Tuning a minibinder for a TY-Chap N-terminal domain

The surface covered by the binder consisted of an exposed β-strand edge and a largely hydrophobic groove between that sheet and a neighbouring helix. It belonged to a TY-Chap N-terminal domain-containing protein from an Actinomycetes bacterium. All structures and effects described here came from computation, not from laboratory measurement.

Target sequence: MESTIFEYLASRKGKQFTIESLSNVYTGIYFQGYSEPGGYITVEAASNISVKPPLDADNRKGLIKIGWEPPSDGLPNFIKFLDLKESENAEIAKLFVETLQDGYKLEIGTFKVEV

Starting minibinder, 69 residues: DDEEEEEEEALARREYIADMLREARESSGDGDWPPFRIEPSDDPGVLYISAENPEVAREIIEEILRAIL

Modelled complex:
């Protein structure tokens, strides 16, 4: 167990957000973001750790095609690391909408936003 | 630095975002466009937003990110 993860979480207070897409097809579809020092952000897209019914291979391939890194050791969700000097908020918002439509294959509707 | 202060900060961020989104809606022409709804919750850091148009949803998410980031 690393004491650095506790320090990391404490430094992230008030600098993270969650946007959950509510639909009749899936539960547990969300994006989460964490501001990083130096003008970076880590964004996550929900994986089969939370999504029910589970995403199929076409969904997962779609997320990878969009540019998400698949889940790995210690990182249970799909992930992107973004440099805010190169990625504007509009591009991040576009990524989330494209991921919903082209990755998860969902219609846009209601969001639960946690700030 | 206790739970009460954190909840007050979360509520302030939520209300700031809600106000910014409402102002964007009011300034976008006829005052009824684009169609989206904002619903606060009993949780101080939570908003519910409904938007059927993907371009409206993208703009809303962009504004949320601008407020947080």
């Amino acid at each position: 167990m690393e004491s650095t993860i506790f320090e990391y979480l404490a430094s992230r207070k008030g600098k993270q957000f969650t946007i959950e897409s509510l639909s009749n097809v899936y539960t547990g579809i969300y994006f989460q973001g964490y501001s990083e020092p130096g003008g970076y952000i880590t964004v996550e897209a929900a994986s089969n750790i939370s999504v029910k019914p589970p995403l199929d291979a076409d969904n997962r391939k779609g997320l990878i095609k969009i540019g998400w890194e698949p889940p790995s050791d210690g990182l249970p969700n799909f992930i992107k690391f973004l440099d805010l000097k190169e990625s504007e908020n509009a591009e991040i918002a576009k990524l989330f909408v494209e991921t919903l439509q082209d990755g998860y294959k969902l219609e846009i509707g209601t969001f639960k936003v946690e700030v | 630095d206790d739970e009460e202060e954190e909840e007050e900060e979360a509520l302030a961020r939520r209300e700031y975002i809600a106000d910014m989104l409402r102002e964007a809606r009011e300034s976008s022409g006829d005052g009824d466009w684009p169609p989206f709804r904002i619903e606060p919750s009993d949780d101080p850091g939570v908003l519910y937003i409904s938007a059927e148009n993907p371009e409206v949803a993208r703009e809303i998410i962009e504004e949320i990110l601008r407020a947080i980031l």

Binder residues Gly45, Leu47, Ile49 and Ala51 extended the sheet through backbone hydrogen bonds to target Val115, Val113, Phe111 and Gly109, while the binder's second helix laid Ala57, Ile61 and Leu65 along the groove. Each mutant was built from, and compared with, the best design so far, called the incumbent. Mutations came in groups, so explanations involving any single one are inferences.

Carrying Gly45→His + Leu47→Gln + Ala51→Ser + Glu62→Ile, the binder formed a predicted interaction that roughly matched the incumbent's. Positions 45, 47 and 51 kept their backbone hydrogen bonds, which many side chains can support, and Ile62 lay against target Asn89 and Ala90 as glutamate had. The starting design stayed in place.

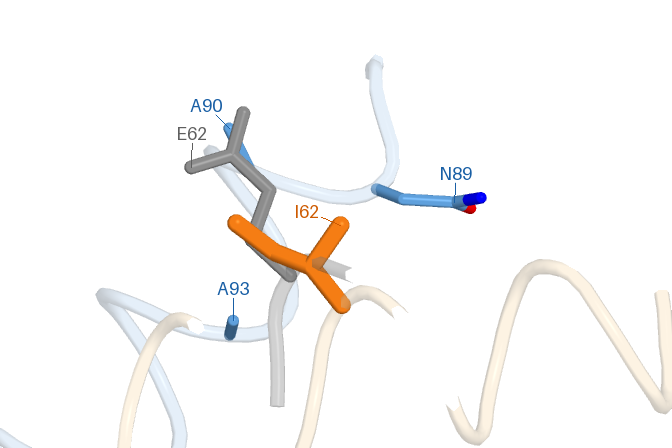
Glu62→Ile is shown with the old side chain gray, the new one orange, and target Asn89, Ala90 and Ala93 blue. These views use one predicted model apiece and draw its polar contacts as dashes; the text goes by what most predictions agree on, which may be fewer bonds.

Leu47→Ile + Tyr48→Phe + Glu62→Leu + Leu65→Val appeared to impair modelled binding severely. Val65 still touched target Phe17, Asn89 and Ile92 but no longer reached Ala93, while the other mutated positions kept their partners. Short, β-branched valine may have suited this helical site poorly, although such modest contact changes did not explain so large a loss.

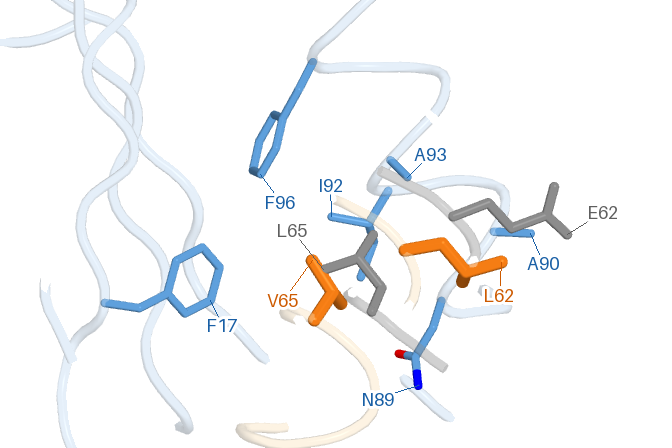
Leu65→Val + Glu62→Leu are shown with target Phe17, Asn89, Ala90, Ile92 and Ala93.

The predicted effect of Ser50→Asp + Ala51→Leu + Pro54→Val + Ala57→Met on binding was negative. Where Ala57 had touched only target Phe111, methionine also reached Val97, Leu100 and Ile108, and binder Leu51 gained contact with target Phe111. The added contacts brought no net benefit, perhaps because the helix needed a small residue at 57 to sit close.

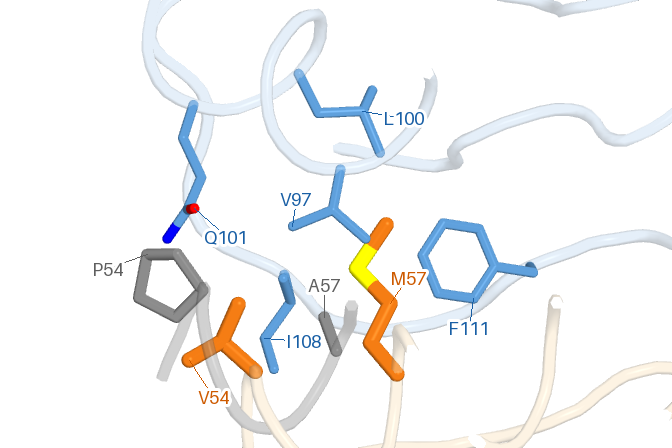
Ala57→Met + Pro54→Val are shown with target Val97, Leu100, Gln101, Ile108 and Phe111.

With Ala10→Tyr + Tyr48→Trp + Ala57→Val + Leu69→Tyr, the computed interaction was much weaker than the incumbent's. Trp48 retained target Leu22 and Lys112, Val57 added target Ile108, and Tyr69 added target Phe17, while Tyr10 only grazed the surface. Every mutation added bulk, so crowding was possible, but the contacts showed no clear cause.

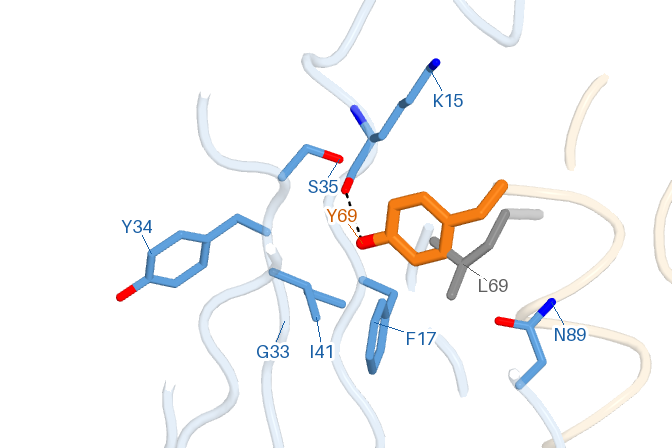
Leu69→Tyr is shown near target Phe17, Tyr34, Ile41 and Asn89.

Glu52→Val + Ile61→Phe + Glu62→Arg + Leu65→Arg appeared to weaken predicted binding. Phe61 kept isoleucine's partners and extended to target Phe96, Val97 and Leu100, whereas Arg62 lost target Ala90. Arg65 hydrogen-bonded to target Asn89 but brought a charge beside Phe17 and Ile92, where the cost of shedding water may have outweighed that bond.

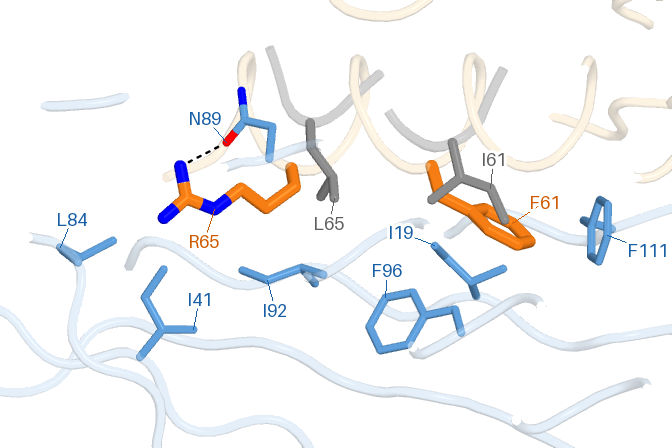
Ile61→Phe + Leu65→Arg are shown among target Ile19, Asn89, Ile92, Phe96 and Phe111.

The computed effect of Arg13→Met + Val46→Tyr + Ala51→Gln + Ile61→Tyr on binding was strongly negative. The binder could not be placed reliably, leaving its new contacts unknown. Methionine could not reproduce the hydrogen bond from the Arg13 side chain to the backbone of target Val115, and tyrosine was plausibly too large and polar for Ile61's site among target Ile19, Ala93 and Phe111.

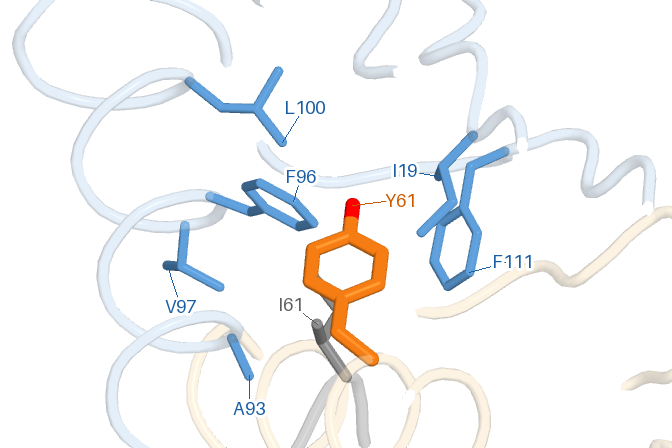
Ile61→Tyr is shown with target Ile19, Ala93, Phe96 and Phe111.

Carrying Leu47→Met + Tyr48→Arg + Glu52→Asp + Leu65→Arg, the binder was predicted to interact far more weakly than the incumbent. Tyr48 had rested on target Leu22 and Lys112, whereas arginine traded Leu22 for Thr110. Arg65 again bonded to target Asn89 beside nonpolar residues. Both mutations put charge where hydrophobic packing had been, a likely penalty.

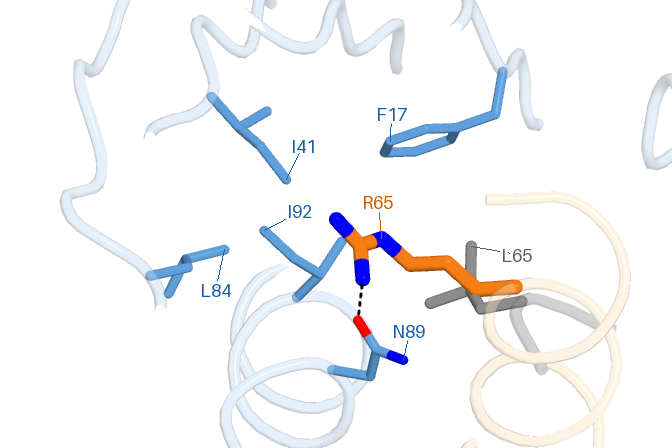
Leu65→Arg is shown with target Phe17, Asn89 and Ile92, the old binder superimposed on the new pose.

Ile17→Trp + Ala57→Ser + Ile68→Phe + Leu69→Lys appeared to impair computed binding greatly, and no dependable complex emerged. In the incumbent, Ile17 and Ile68 had both touched target Val115, and Leu69 had covered target Ile41. Large rings and a charge may have disrupted that packing, while Ser57 made a contact point for target Phe111 more polar.

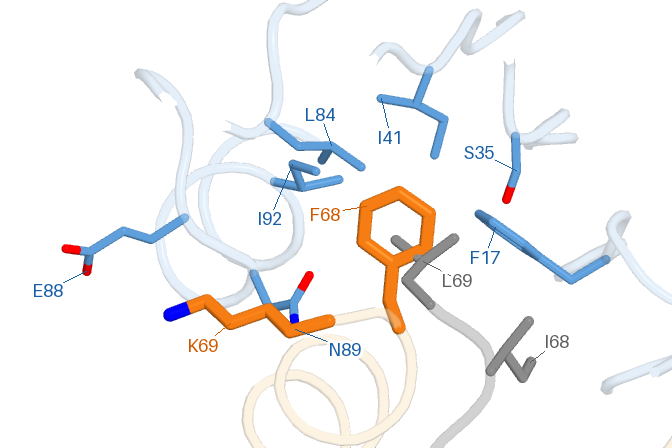
Ile68→Phe + Leu69→Lys are overlaid on the incumbent's pose, with target Phe17, Ile41, Leu84 and Ile92.

The effect of Arg13→Met + Ala51→Glu + Pro54→Val + Ile61→His on predicted binding was sharply negative. The binder's position was again uncertain. Polar histidine probably suited the hydrophobic site of Ile61 poorly, although removing Arg13 and its hydrogen bond could also have contributed.

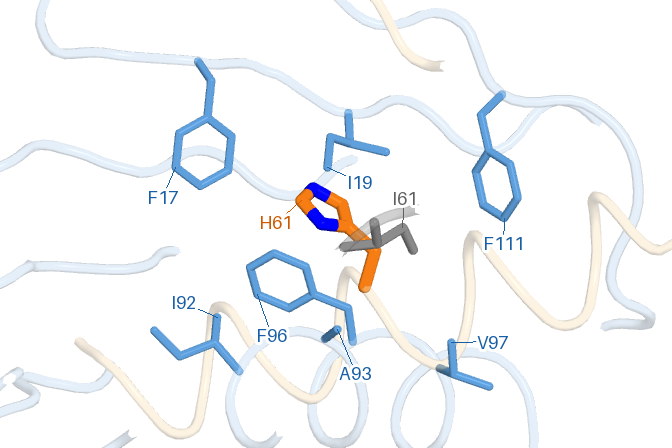
Ile61→His is overlaid on the incumbent's pose, with target Ile19, Ala93, Phe96 and Phe111.

With Gly45→Pro + Tyr48→Lys + Ala51→Asn + Glu62→Ile, the modelled interaction was far weaker than the incumbent's, and its geometry was unresolved. Proline restricts the backbone and lacks an amide hydrogen, so it may have disturbed the pairing of position 45 with target Val115. Lys48 also removed the ring that had covered target Leu22.

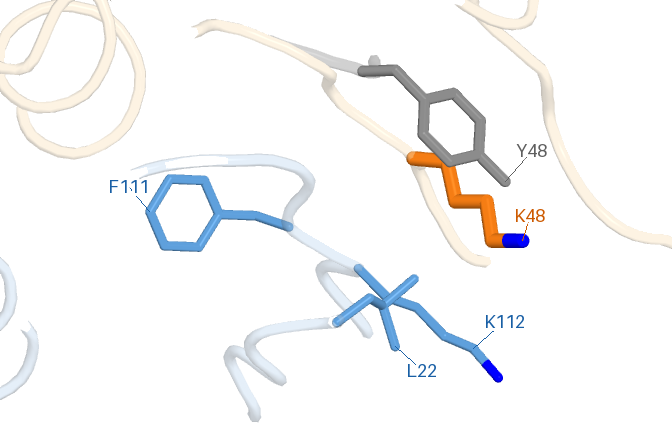
Tyr48→Lys is shown beside target Leu22, Phe111 and Lys112.

Gly45→Ala + Ile61→Leu + Glu62→Gln + Leu65→Phe appeared to reduce predicted affinity. The old contacts survived, with Leu61 adding target Phe96 and Phe65 adding target Ile19. The contacts alone did not account for the decline, but side-chain shape may have mattered in the groove as much as hydrophobicity.

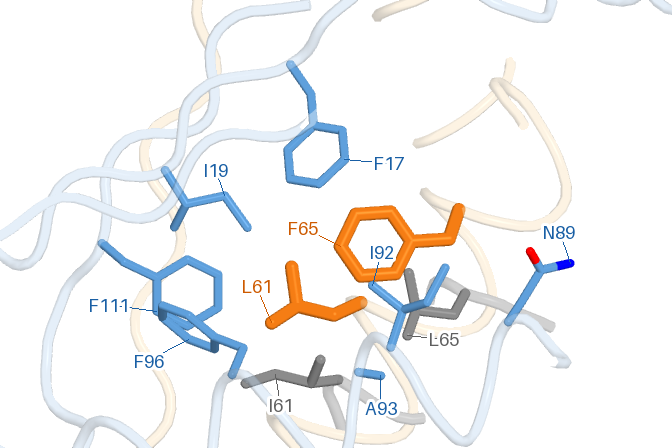
Leu65→Phe + Ile61→Leu are shown with target Phe17, Ile19, Ile92, Phe96 and Phe111.

The predicted effect of Ile49→Val + Ala51→Glu + Arg58→Glu + Ile68→Val on binding was positive. Arg58 had lain against target Ala93 and Lys94, whereas Glu58 lay against Lys94 and Val97. Replacing a like charge with an opposite one beside that lysine was a plausible benefit, although no salt bridge was seen. Val49 and Glu51 preserved the strand pairing, and Val68 kept target Phe17 while losing Val115. This mutant became the incumbent, and all four mutations were carried forward.

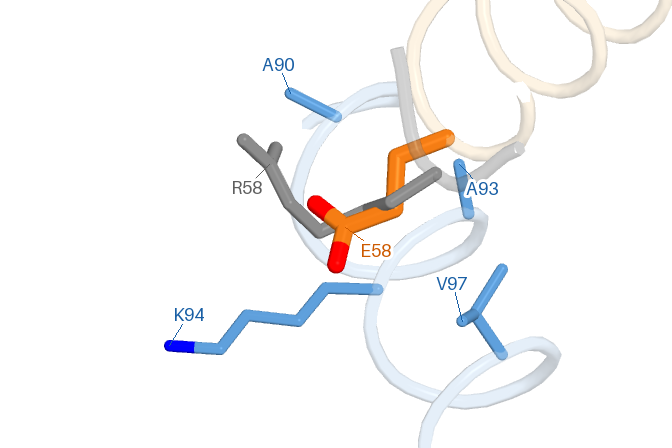
Arg58→Glu is shown with target Ala90, Ala93, Lys94 and Val97.

Carrying Val49→Ala + Glu58→Met + Ile61→Tyr + Ile64→Ala, the binder formed a much weaker predicted interaction than the new incumbent. As with the earlier Tyr61 mutant, no trustworthy placement was found. The mutations also removed the negative charge near target Lys94 and shortened the side chain that had touched target Val113, so several causes were possible.

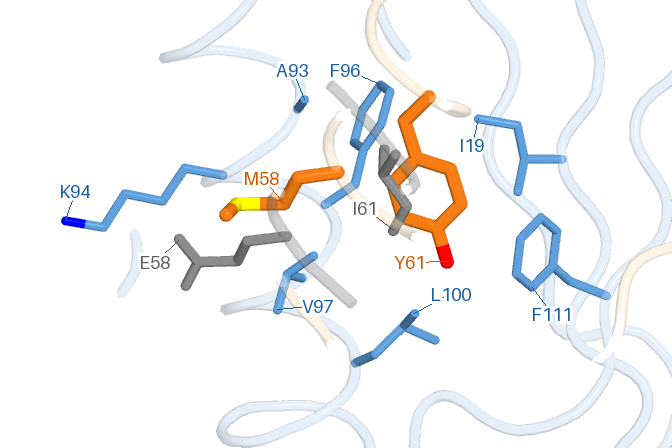
Ile61→Tyr + Glu58→Met are shown with target Ile19, Lys94, Phe96, Val97 and Phe111.

Arg13→Trp + Leu47→Tyr + Ala57→Phe + Glu62→Val appeared to impair modelled binding severely. Trp13 removed a positive charge near target Arg12 and Lys15, but forfeited the hydrogen bond to Val115. Phe57 reached target Val97, Leu100 and Ile108, as methionine had, while binder Pro54 and Leu65 lost target Gln101 and Ala93, respectively. The ring may have wedged the helix outward.

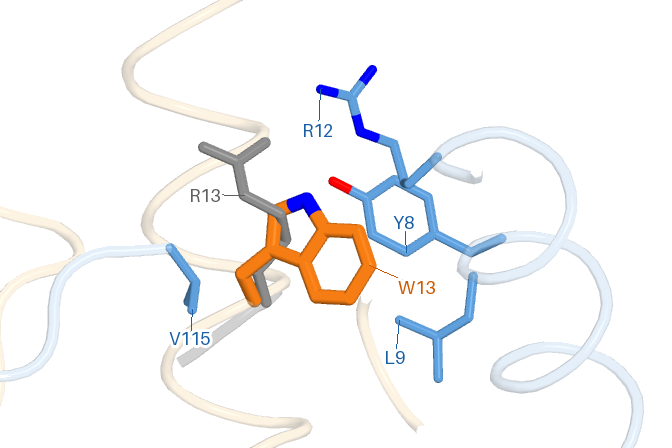
Arg13→Trp is shown near target Tyr8, Leu9, Arg12 and Val115.

The computed effect of Ala10→Met + Ile17→Leu + Val46→His + Val49→Ser on binding was strongly negative. The binder shifted on the target: Ser49 lost the backbone bond to target Phe111, and position 46 left target Lys112 and Glu114 for Ile5, Tyr8 and the backbone of Val113. Serine favors strands less than valine does, which may have loosened the pairing.

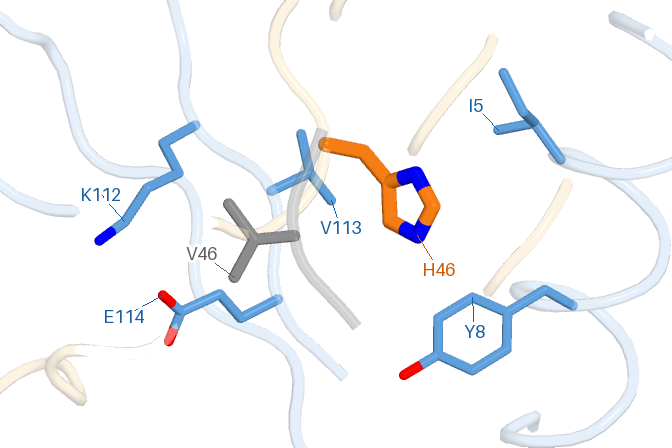
Val46→His is shown with target Ile5, Tyr8, Lys112, Val113 and Glu114.

With Tyr16→Glu + Arg37→Ser + Glu51→Val + Glu62→Ser, the predicted interaction was about equal to the incumbent's. Val51 kept its backbone bond and added contact with target Phe111, while Ser62 only brushed the target helix. Glu16 gave up tyrosine's contacts with target Ile5, Tyr8 and Leu9, and binder Arg13 lost its hydrogen bond. Gains and losses may have cancelled, and the mutations were not kept.

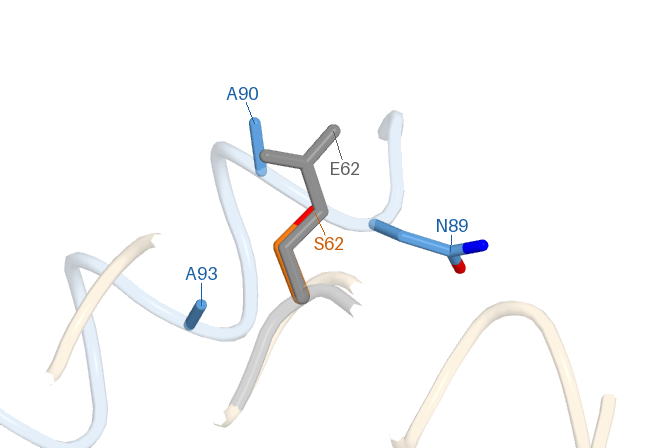
Glu62→Ser is shown beside target Asn89, Ala90 and Ala93.

Glu51→Val + Ile60→Val + Glu62→Ser + Arg66→Ala appeared to improve predicted binding. Where Glu62 had leaned on target Asn89 and Ala90, serine hydrogen-bonded to the Ala90 backbone. Val51 added packing to its bond with target Gly109, while positions 60 and 66 had little or no target contact before or after. Val51 and Ser62 had also occurred in the preceding mutant, so any benefit from them apparently depended on the accompanying mutations. This mutant became the incumbent.

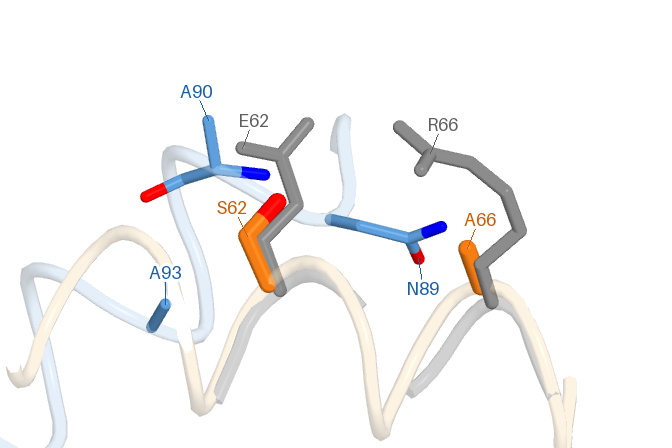
Glu62→Ser + Arg66→Ala are shown with target Asn89, Ala90 and Ala93.

The best design overall therefore carried Ile49→Val + Ala51→Val + Arg58→Glu + Ile60→Val + Glu62→Ser + Arg66→Ala + Ile68→Val. Its interface was modelled with confidence, and its predicted binding was far better than that of the starting design.

Final sequence: DDEEEEEEEALARREYIADMLREARESSGDGDWPPFRIEPSDDPGVLYVSVENPEVAEEVISEILAAVL

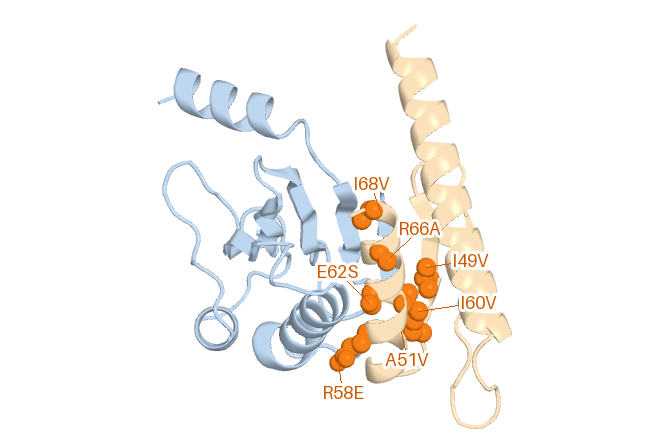
The whole final complex is shown with the target pale blue, the binder pale orange, and side chains that differ from the start as orange spheres.

For this target, the predictions favored a binder that paired residues 45 to 51 with the target edge from Gly109 to Val115. Isoleucine or valine suited binder position 49, whereas mutants with alanine or serine there, or proline at 45, fared much worse. So did every mutant replacing Tyr48, which covered target Leu22 and Lys112, or Arg13, which reached target Val115, although neither replacement was tested alone.

Along the binder's helix, the predictions favored small, nonpolar Ala57 against target Phe111, with aliphatic Ile61 and Leu65 in the groove. Aromatic or polar replacements at these positions were the ones to avoid, even when they added contacts, and other aliphatic residues also appeared only in losing mutants. The room for predicted improvement lay mostly around this core, where the best design had valine at 51, an acidic residue at 58 beside target Lys94, and a small hydrogen-bonding side chain at 62 beside target Ala90.